# Reading the interface of an ApaG minibinder

The target is the protein ApaG.

Target sequence: MTTNLIHVSVKTSYITAQSQPVEQRYVYSYTITIANQGDEPAQLISRHWRITDANEKLQEVRGTGVVGEQPVIAPGKSYTYTSGVILETETGIMEGSYQMRSESGIEFDAPIPAFALVPPHAVH

Starting minibinder: MKLSKRERENLETLNGYLEILKEKIEEYIKTGDPRIRHRIIAFARFIYIMFFSPNDDELIKNYLI

Computed backbone of the complex, before any changes:
Amino acid sequence: MTTNLIHVSVKTSYITAQSQPVEQRYVYSYTITIANQGDEPAQLISRHWRITDANEKLQEVRGTGVVGEQPVIAPGKSYTYTSGVILETETGIMEGSYQMRSESGIEFDAPIPAFALVPPHAVH
Amino acid sequence: MKLSKRERENLETLNGYLEILKEKIEEYIKTGDPRIRHRIIAFARFIYIMFFSPNDDELIKNYLI
Repeated sequence: MTTNLIHVSVKTSYITAQSQPVEQRYVYSYTITIANQGDEPAQLISRHWRITDANEKLQEVRGTGVVGEQPVIAPGKSYTYTSGVILETETGIMEGSYQMRSESGIEFDAPIPAFALVPPHAVH
Repeated sequence: MKLSKRERENLETLNGYLEILKEKIEEYIKTGDPRIRHRIIAFARFIYIMFFSPNDDELIKNYLI
């Protein structure tokens, strides 16, 4: 663990309306909850994603903030947002980190544990 | 005409997101916090892109990842 007391949890959903399997297009949503379990406010500055599909093809994404903001998360509070991703394969894995800054000026990464993107009928 | 199982599941997912949007609106009504208003707008855009817009990789890449 290389971070302060930031906990990241994830829920995913397969989005049928945007997915076209015959065109190798599989779209998922992911909902992230970022909980500040520490004792000072922390601001989310940027995000880093590593997205690996079933062919081991990597997408790497870096960007400022999330969904158009850089939220400040107070101690004992959480921030939740939902976004989306495209895969060329039916399944894949996402992982990464958020670049955070505490109110005292300490910069650190909050890790995003690896999670799977699977459609509701892919489990056998 | 019956909906396919996949169309039904997609609409059920949409309903779940609409319930979350309703909760965000109720929070805004209670608090008046302009940050919640911005989050409503962002979430509404997510719903539009994922459920109502044309299939368009550029919308997802530009606004969601």

Every structure and every effect on binding described here is computed, not measured.

## 1. Arg39Glu

Modelled against the target, Arg39Glu shows a loss in affinity. Arg39, on the binder's second helix, forms a salt bridge with target Glu69 and rests against target Tyr79. Reversing its charge may cause repulsion in this arrangement, though the mutant cannot be placed reliably. The starting design remains the current lead.

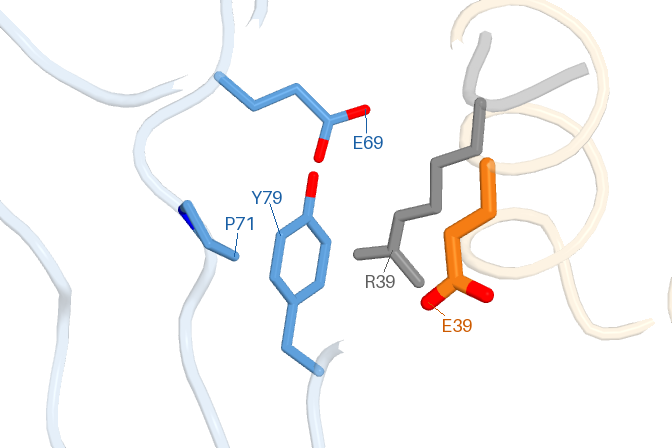
Arg39Glu, with the old side chain gray, the new one orange, and target Glu69, Pro71 and Tyr79 blue. Each close-up shows one of several predicted models, with close polar atoms joined by dashes; some don't hold up in repeat predictions, and the text doesn't count them.

## 2. Asn55Leu

With Asn55Leu, predicted binding improves greatly. This binder loop position trades hydrogen bonds to target Gln18 and Gln20 for packing against both, suggesting that nonpolar contact serves better here. Elsewhere, binder Ile60 reaches target Val85, and the backbone of binder Ile65 gains hydrogen bonds to target Tyr30 and Gly84. The mutant becomes the current lead.

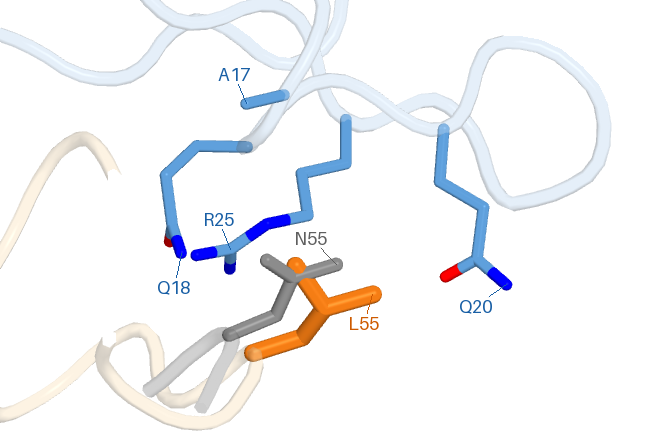
Asn55Leu beside target Ala17, Gln18, Gln20 and Arg25.

## 3. Arg39Glu/Asp56Lys

The Arg39Glu/Asp56Lys pair sharply boosts predicted affinity. The binder shifts, and its Glu39 lies against target Tyr79 and Thr80, hydrogen bonding to the latter's backbone. On the third helix, Lys56 bonds to target Gln18, which aspartate only grazed, despite the nearby positive charge of target Arg25.

Arg39Glu alone hurt the starting design, so its effect may depend on context, or Lys56 may outweigh it. Both substitutions carry forward.

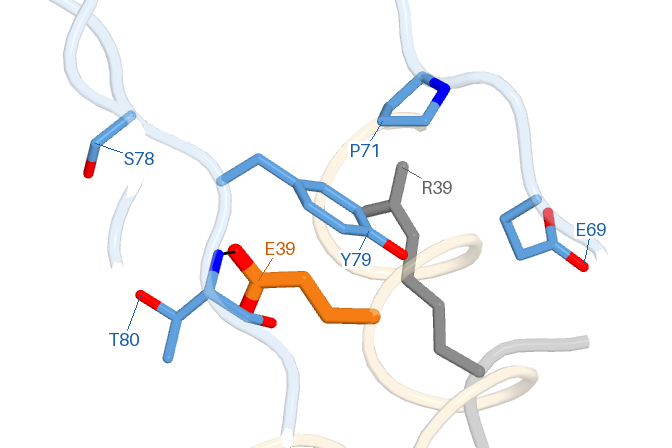
Arg39Glu among target Glu69, Ser78, Tyr79 and Thr80.

## 4. Phe43Met

The modelled grip of Phe43Met on the target tightens. This second-helix position gives up most of its contact with target Thr82, while binder His38 gains packing against target Pro71. Replacing a rigid ring with a flexible chain may let the helix settle better. Met43 joins the current lead.

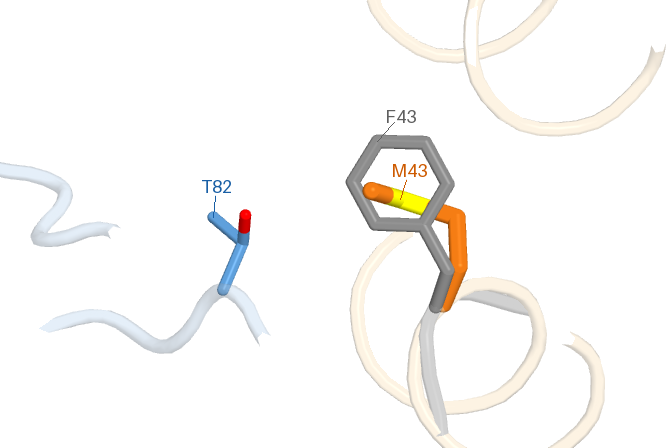
Phe43Met next to target Thr82.

## 5. Met50Phe

Met50Phe is predicted to engage the target far less strongly than the current lead does. Met50, on the second helix, hydrogen bonds through its backbone to target Gln18. The mutant has no dependable bound structure, so crowding by the ring is only a guess. Met50 stays.

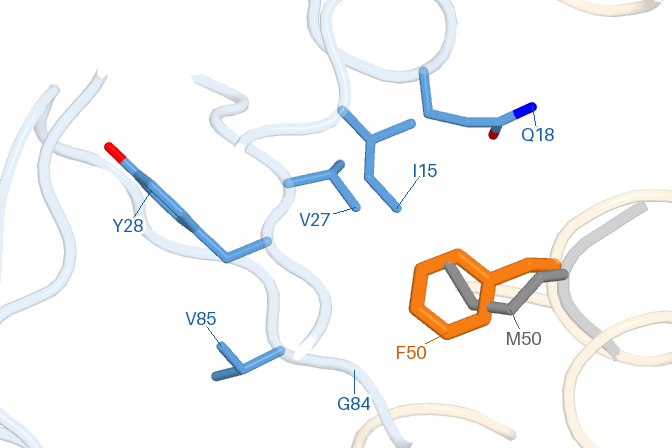
Met50Phe near target Ile15, Gln18, Val27 and Gly84.

## 6. Leu64Ala

With Leu64Ala, the computed complex seems much more loosely bound. Leu64, on the third helix, presses against target Val67 and bonds through its backbone to target Ser83. Alanine merely skims the surface, and binder Tyr63 loses a hydrogen bond to target Gly68. Leucine's bulk probably anchors this end, and it is kept.

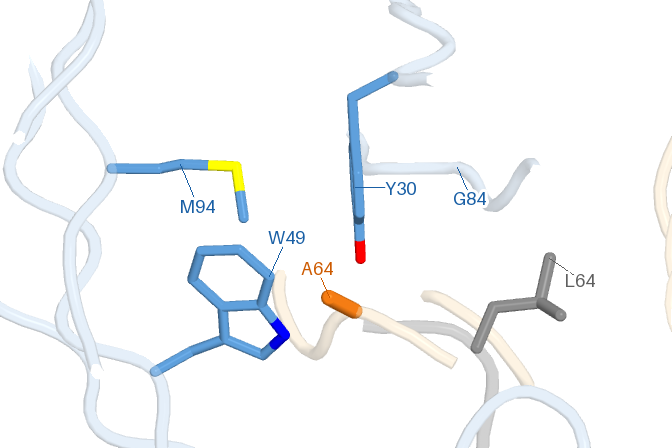
Leu64Ala near target Tyr30, Trp49, Gly84 and Met94, with the old binder laid onto the new pose.

## 7. Arg6Met/Asn10His/Phe46Ile

Arg6Met/Asn10His/Phe46Ile shows a large loss in computed affinity. In the current lead, first-helix Arg6 and Asn10 hydrogen bond to the target's Ala17 to Ser19 stretch, while second-helix Phe46 covers target Ser29, Thr82 and Ser83. The mutant's placement is uncertain, no single substitution can be blamed, and all are dropped.

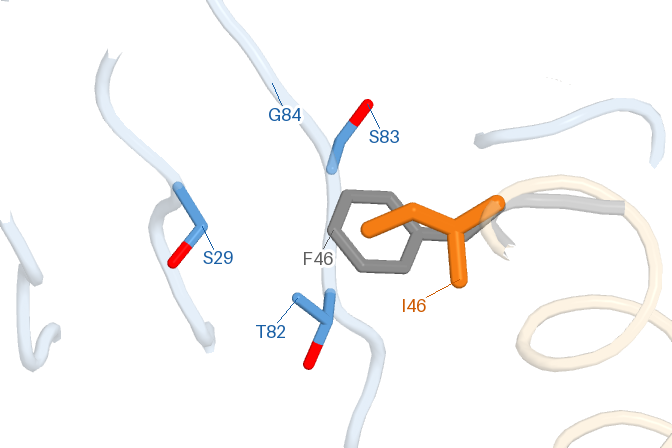
Phe46Ile near target Ser29, Thr82 and Ser83, with the mutant laid onto the earlier pose.

## 8. Phe46Val/Asp57Glu

With Phe46Val/Asp57Glu, predicted binding weakens greatly. Valine removes the broad Phe46 ring, while glutamate lengthens a third-helix side chain that pairs with target Arg25 and touches target Ile86. Either could spoil the fit, and no trustworthy pose emerges to tell them apart. Neither is kept.

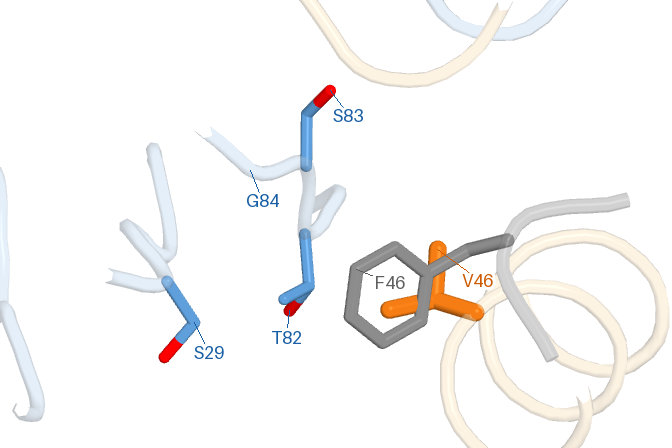
Phe46Val facing target Ser29, Thr82, Ser83 and Gly84.

## 9. Ile65Val

The Ile65Val substitution leaves predicted affinity about the same. The binder's last residue loses its contacts with target Trp49 and Ile51, but still meets target Val61 and Val85 and keeps its backbone bond to target Arg47. The extra reach seems dispensable, though the current lead retains isoleucine.

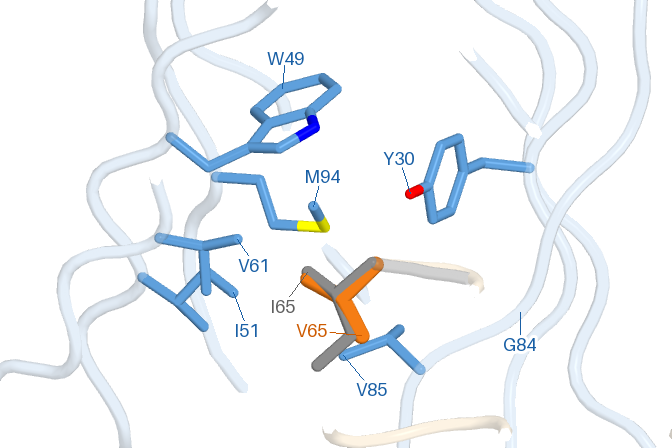
Ile65Val among target Trp49, Ile51, Val61 and Val85.

## 10. Arg45Asn

The predicted grip of Arg45Asn loosens. Second-helix Arg45 forms a salt bridge with target Glu69, leans on target Val67 and bonds to the target backbone at Val67 and Gly68. Asparagine keeps only the Val67 hydrogen bond, suggesting that length and positive charge matter. The current lead is unchanged.

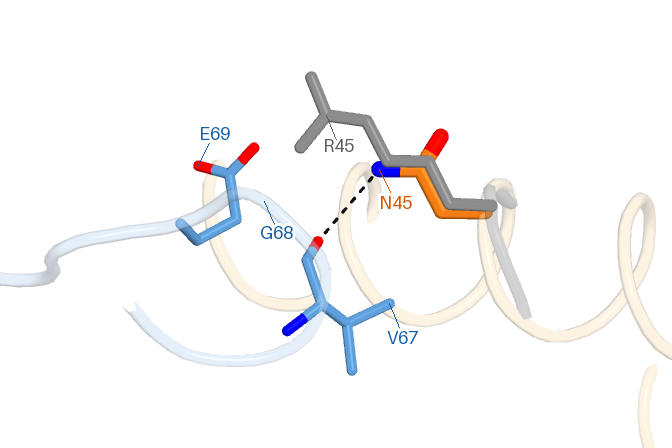
Arg45Asn beside target Val67, Gly68 and Glu69.

## 11. Tyr17Asn

Tyr17Asn is expected to engage the target far less strongly than the current lead does. Tyr17 extends from the first helix to hydrogen bond with target Ser29. Asparagine is probably too short to span that gap, although its position is unresolved. Tyrosine stays.

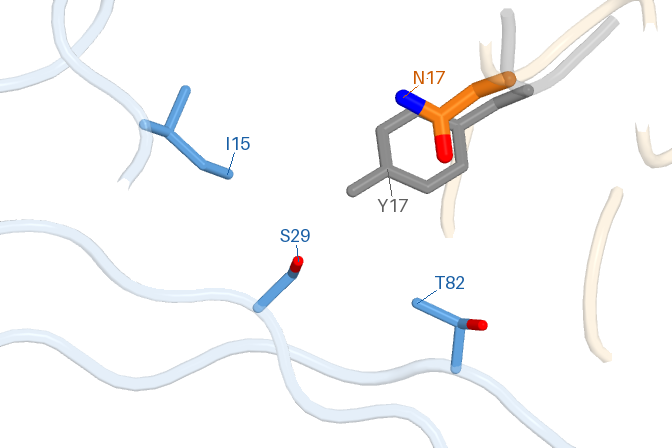
Tyr17Asn near target Ile15, Ser29 and Thr82.

## 12. Arg6Lys/Met50Leu/Ile65Val

With Arg6Lys/Met50Leu/Ile65Val, the modelled complex seems far more loosely bound. Lys6 keeps a hydrogen bond to target Ser19 but loses target Ala17, and Leu50 touches target Gln18 without the former backbone bond. Since Ile65Val alone changes little, suspicion falls on the other two substitutions. The mutant is set aside.

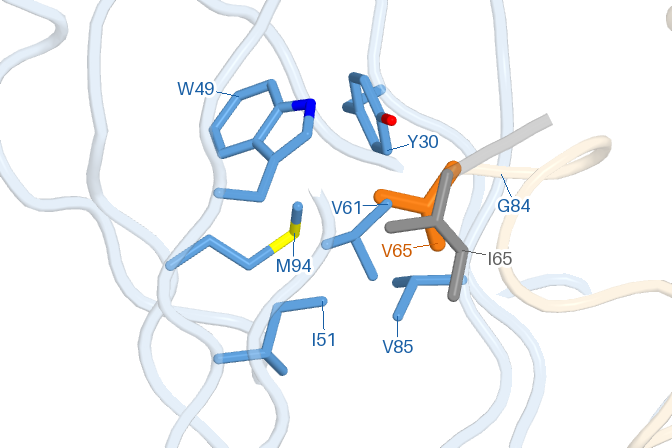
Ile65Val with target Trp49, Ile51, Val61 and Val85.

## 13. Arg45Gln/Phe46Met/Phe51Tyr

Modelled against the target, Arg45Gln/Phe46Met/Phe51Tyr shows a steep loss in affinity. The second helix loses the charge that pairs with target Glu69 and the ring over target Thr82, and gains a hydroxyl at a position that hardly meets target Gln18. Without a reliable pose, the cause stays open. None carries forward.

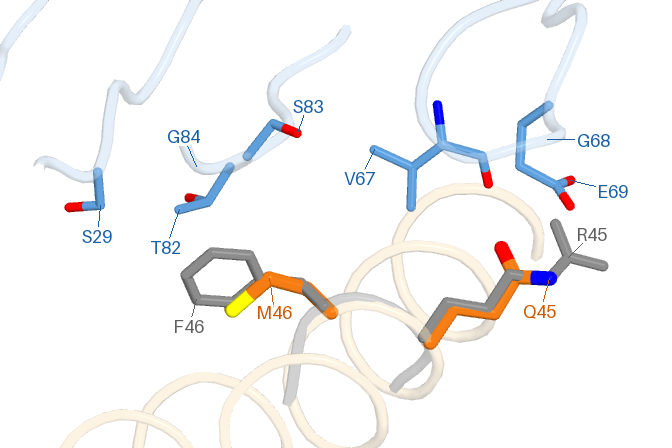
Arg45Gln and Phe46Met near target Ser29, Val67, Glu69 and Thr82, with the mutant laid onto the earlier pose.

## 14. Phe51Gln

With Phe51Gln, computed binding weakens sharply. Binder Phe51 only brushes target Gln18, and the mutant cannot be positioned with confidence, so contacts do not explain the loss. The ring may instead support the binder's own fold. It is retained.

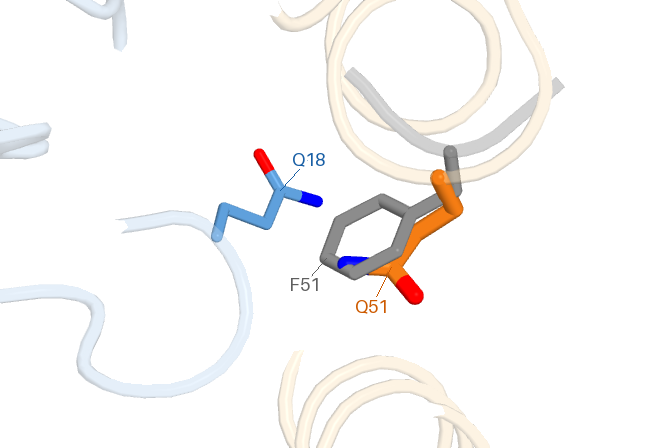
Phe51Gln near target Gln18, with the mutant laid onto the earlier pose.

## 15. His38Lys/Lys56Gln

The His38Lys/Lys56Gln pair severely compromises predicted affinity. Second-helix His38 hydrogen bonds to target Glu69 and nestles against target Pro71 and Tyr79, whereas lysine only rests on Glu69. Binder positions 56 and 10 both lose hydrogen bonds to target Gln18. These losses apparently outweigh any relief of repulsion from target Arg25, and the pair is dropped.

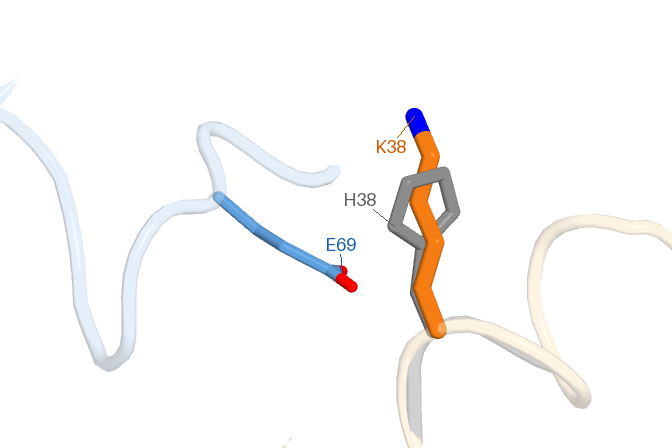
His38Lys beside target Glu69, with the old binder laid onto the new pose.

## 16. Glu39His

The modelled grip of Glu39His loosens greatly. Binder Glu39 accepts a hydrogen bond from the backbone of target Thr80 and lies along target Tyr79. A histidine ring may not reproduce that geometry, but there is no firm structure to check. Glutamate stays.

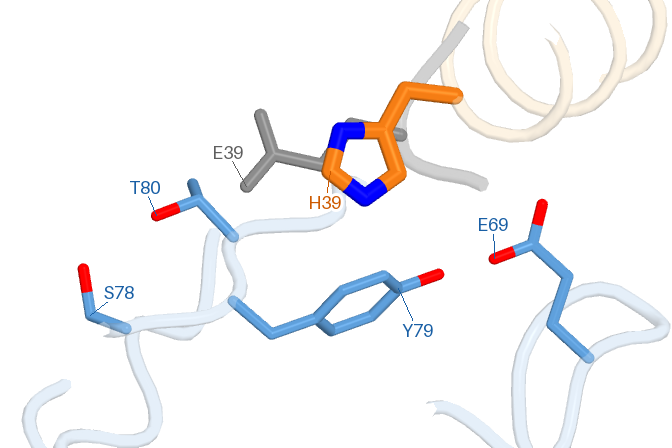
Glu39His among target Glu69, Ser78, Tyr79 and Thr80.

## 17. Asn10Ile

Asn10Ile is predicted to hold the target much less strongly than the current lead does. Isoleucine still touches target Ala17, but its side chain cannot hydrogen bond to target Gln18, and binder Arg6 stops packing against that alanine. The amide probably helps position the first helix, and Asn10 remains.

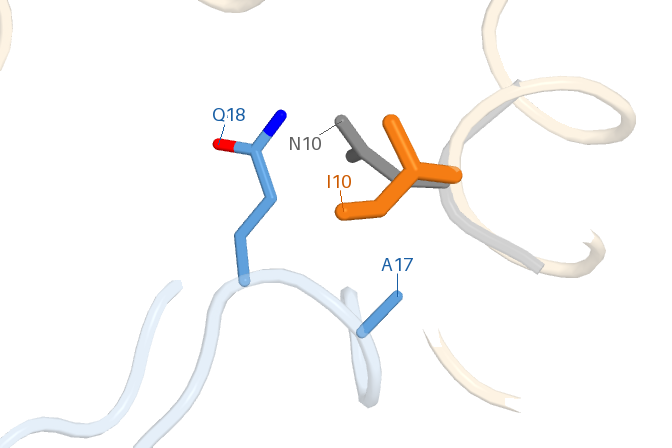
Asn10Ile next to target Ala17 and Gln18.

## 18. Lys24Ile/Arg35Leu/Arg45Lys

With Lys24Ile/Arg35Leu/Arg45Lys, the computed complex seems more tightly bound. On the second helix, Arg35 bonds to target Ser78 but sits beside the like-charged target Lys77. Leu35 instead lies against target Ile73 and Tyr79, while binder Asp33 gains a salt bridge with that lysine.

Lys45 preserves the pairing with target Glu69, and first-helix Ile24 makes no lasting target contact. Relief of repulsion at position 35 is a plausible explanation, but no mutant isolates it. All three carry forward.

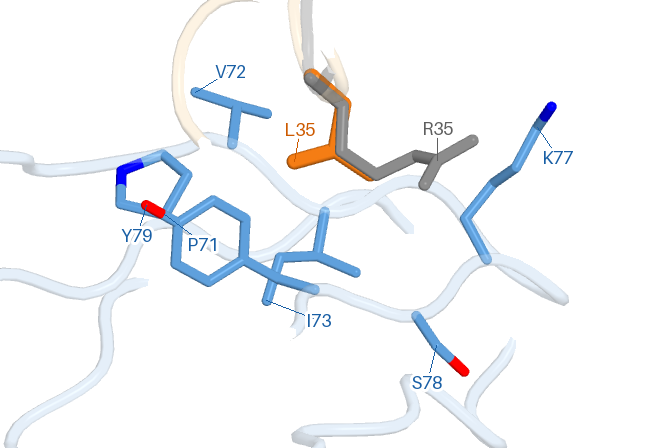
Arg35Leu among target Ile73, Lys77, Ser78 and Tyr79.

## What ApaG wants from a binder

The best design overall is mutant 18, which carries Lys24Ile/Arg35Leu/Arg39Glu/Phe43Met/Arg45Lys/Asn55Leu/Asp56Lys. Its interface is modelled with confidence, and its predicted binding is far better than the starting design's.

Final sequence: MKLSKRERENLETLNGYLEILKEIIEEYIKTGDPLIRHEIIAMAKFIYIMFFSPLKDELIKNYLI

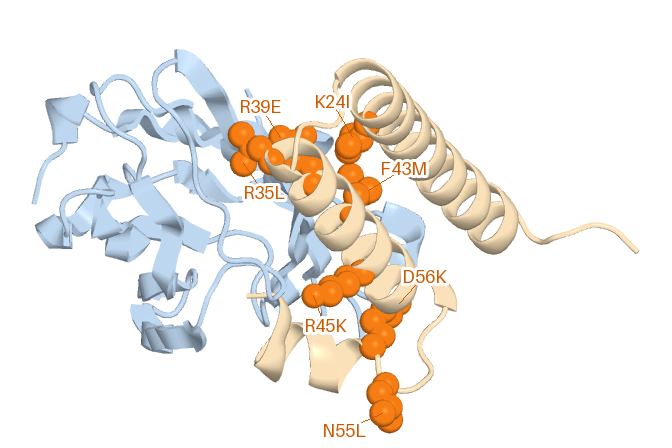
The whole final complex, with the target pale blue, the binder pale orange and side chains that differ from the start as orange spheres.

Around target Gln18, the predictions favor hydrogen bonding partners, most clearly binder Asn10 and probably Arg6 and Lys56, together with a nonpolar Leu55. Target Glu69 suits a long, positive side chain at binder position 45. Near target Tyr79, the favored set is binder Leu35, His38 and Glu39, with the glutamate succeeding only alongside other substitutions.

Across the target's strands, the predictions favor a long-reaching Tyr17, a flexible Met43 and a bulky Leu64 on the binder, with isoleucine or valine at 65. Binder Phe46 and Asp57 also look worth keeping, although they were changed only in combinations.

The binder changes to avoid are shortening Tyr17 or Leu64, making Asn10 nonpolar, neutralizing position 45, and placing histidine at 39 or phenylalanine at 50. Sparse contact is no guarantee that a residue is free to change: binder Phe51 scarcely meets the target, yet glutamine there is predicted to cost a great deal of affinity.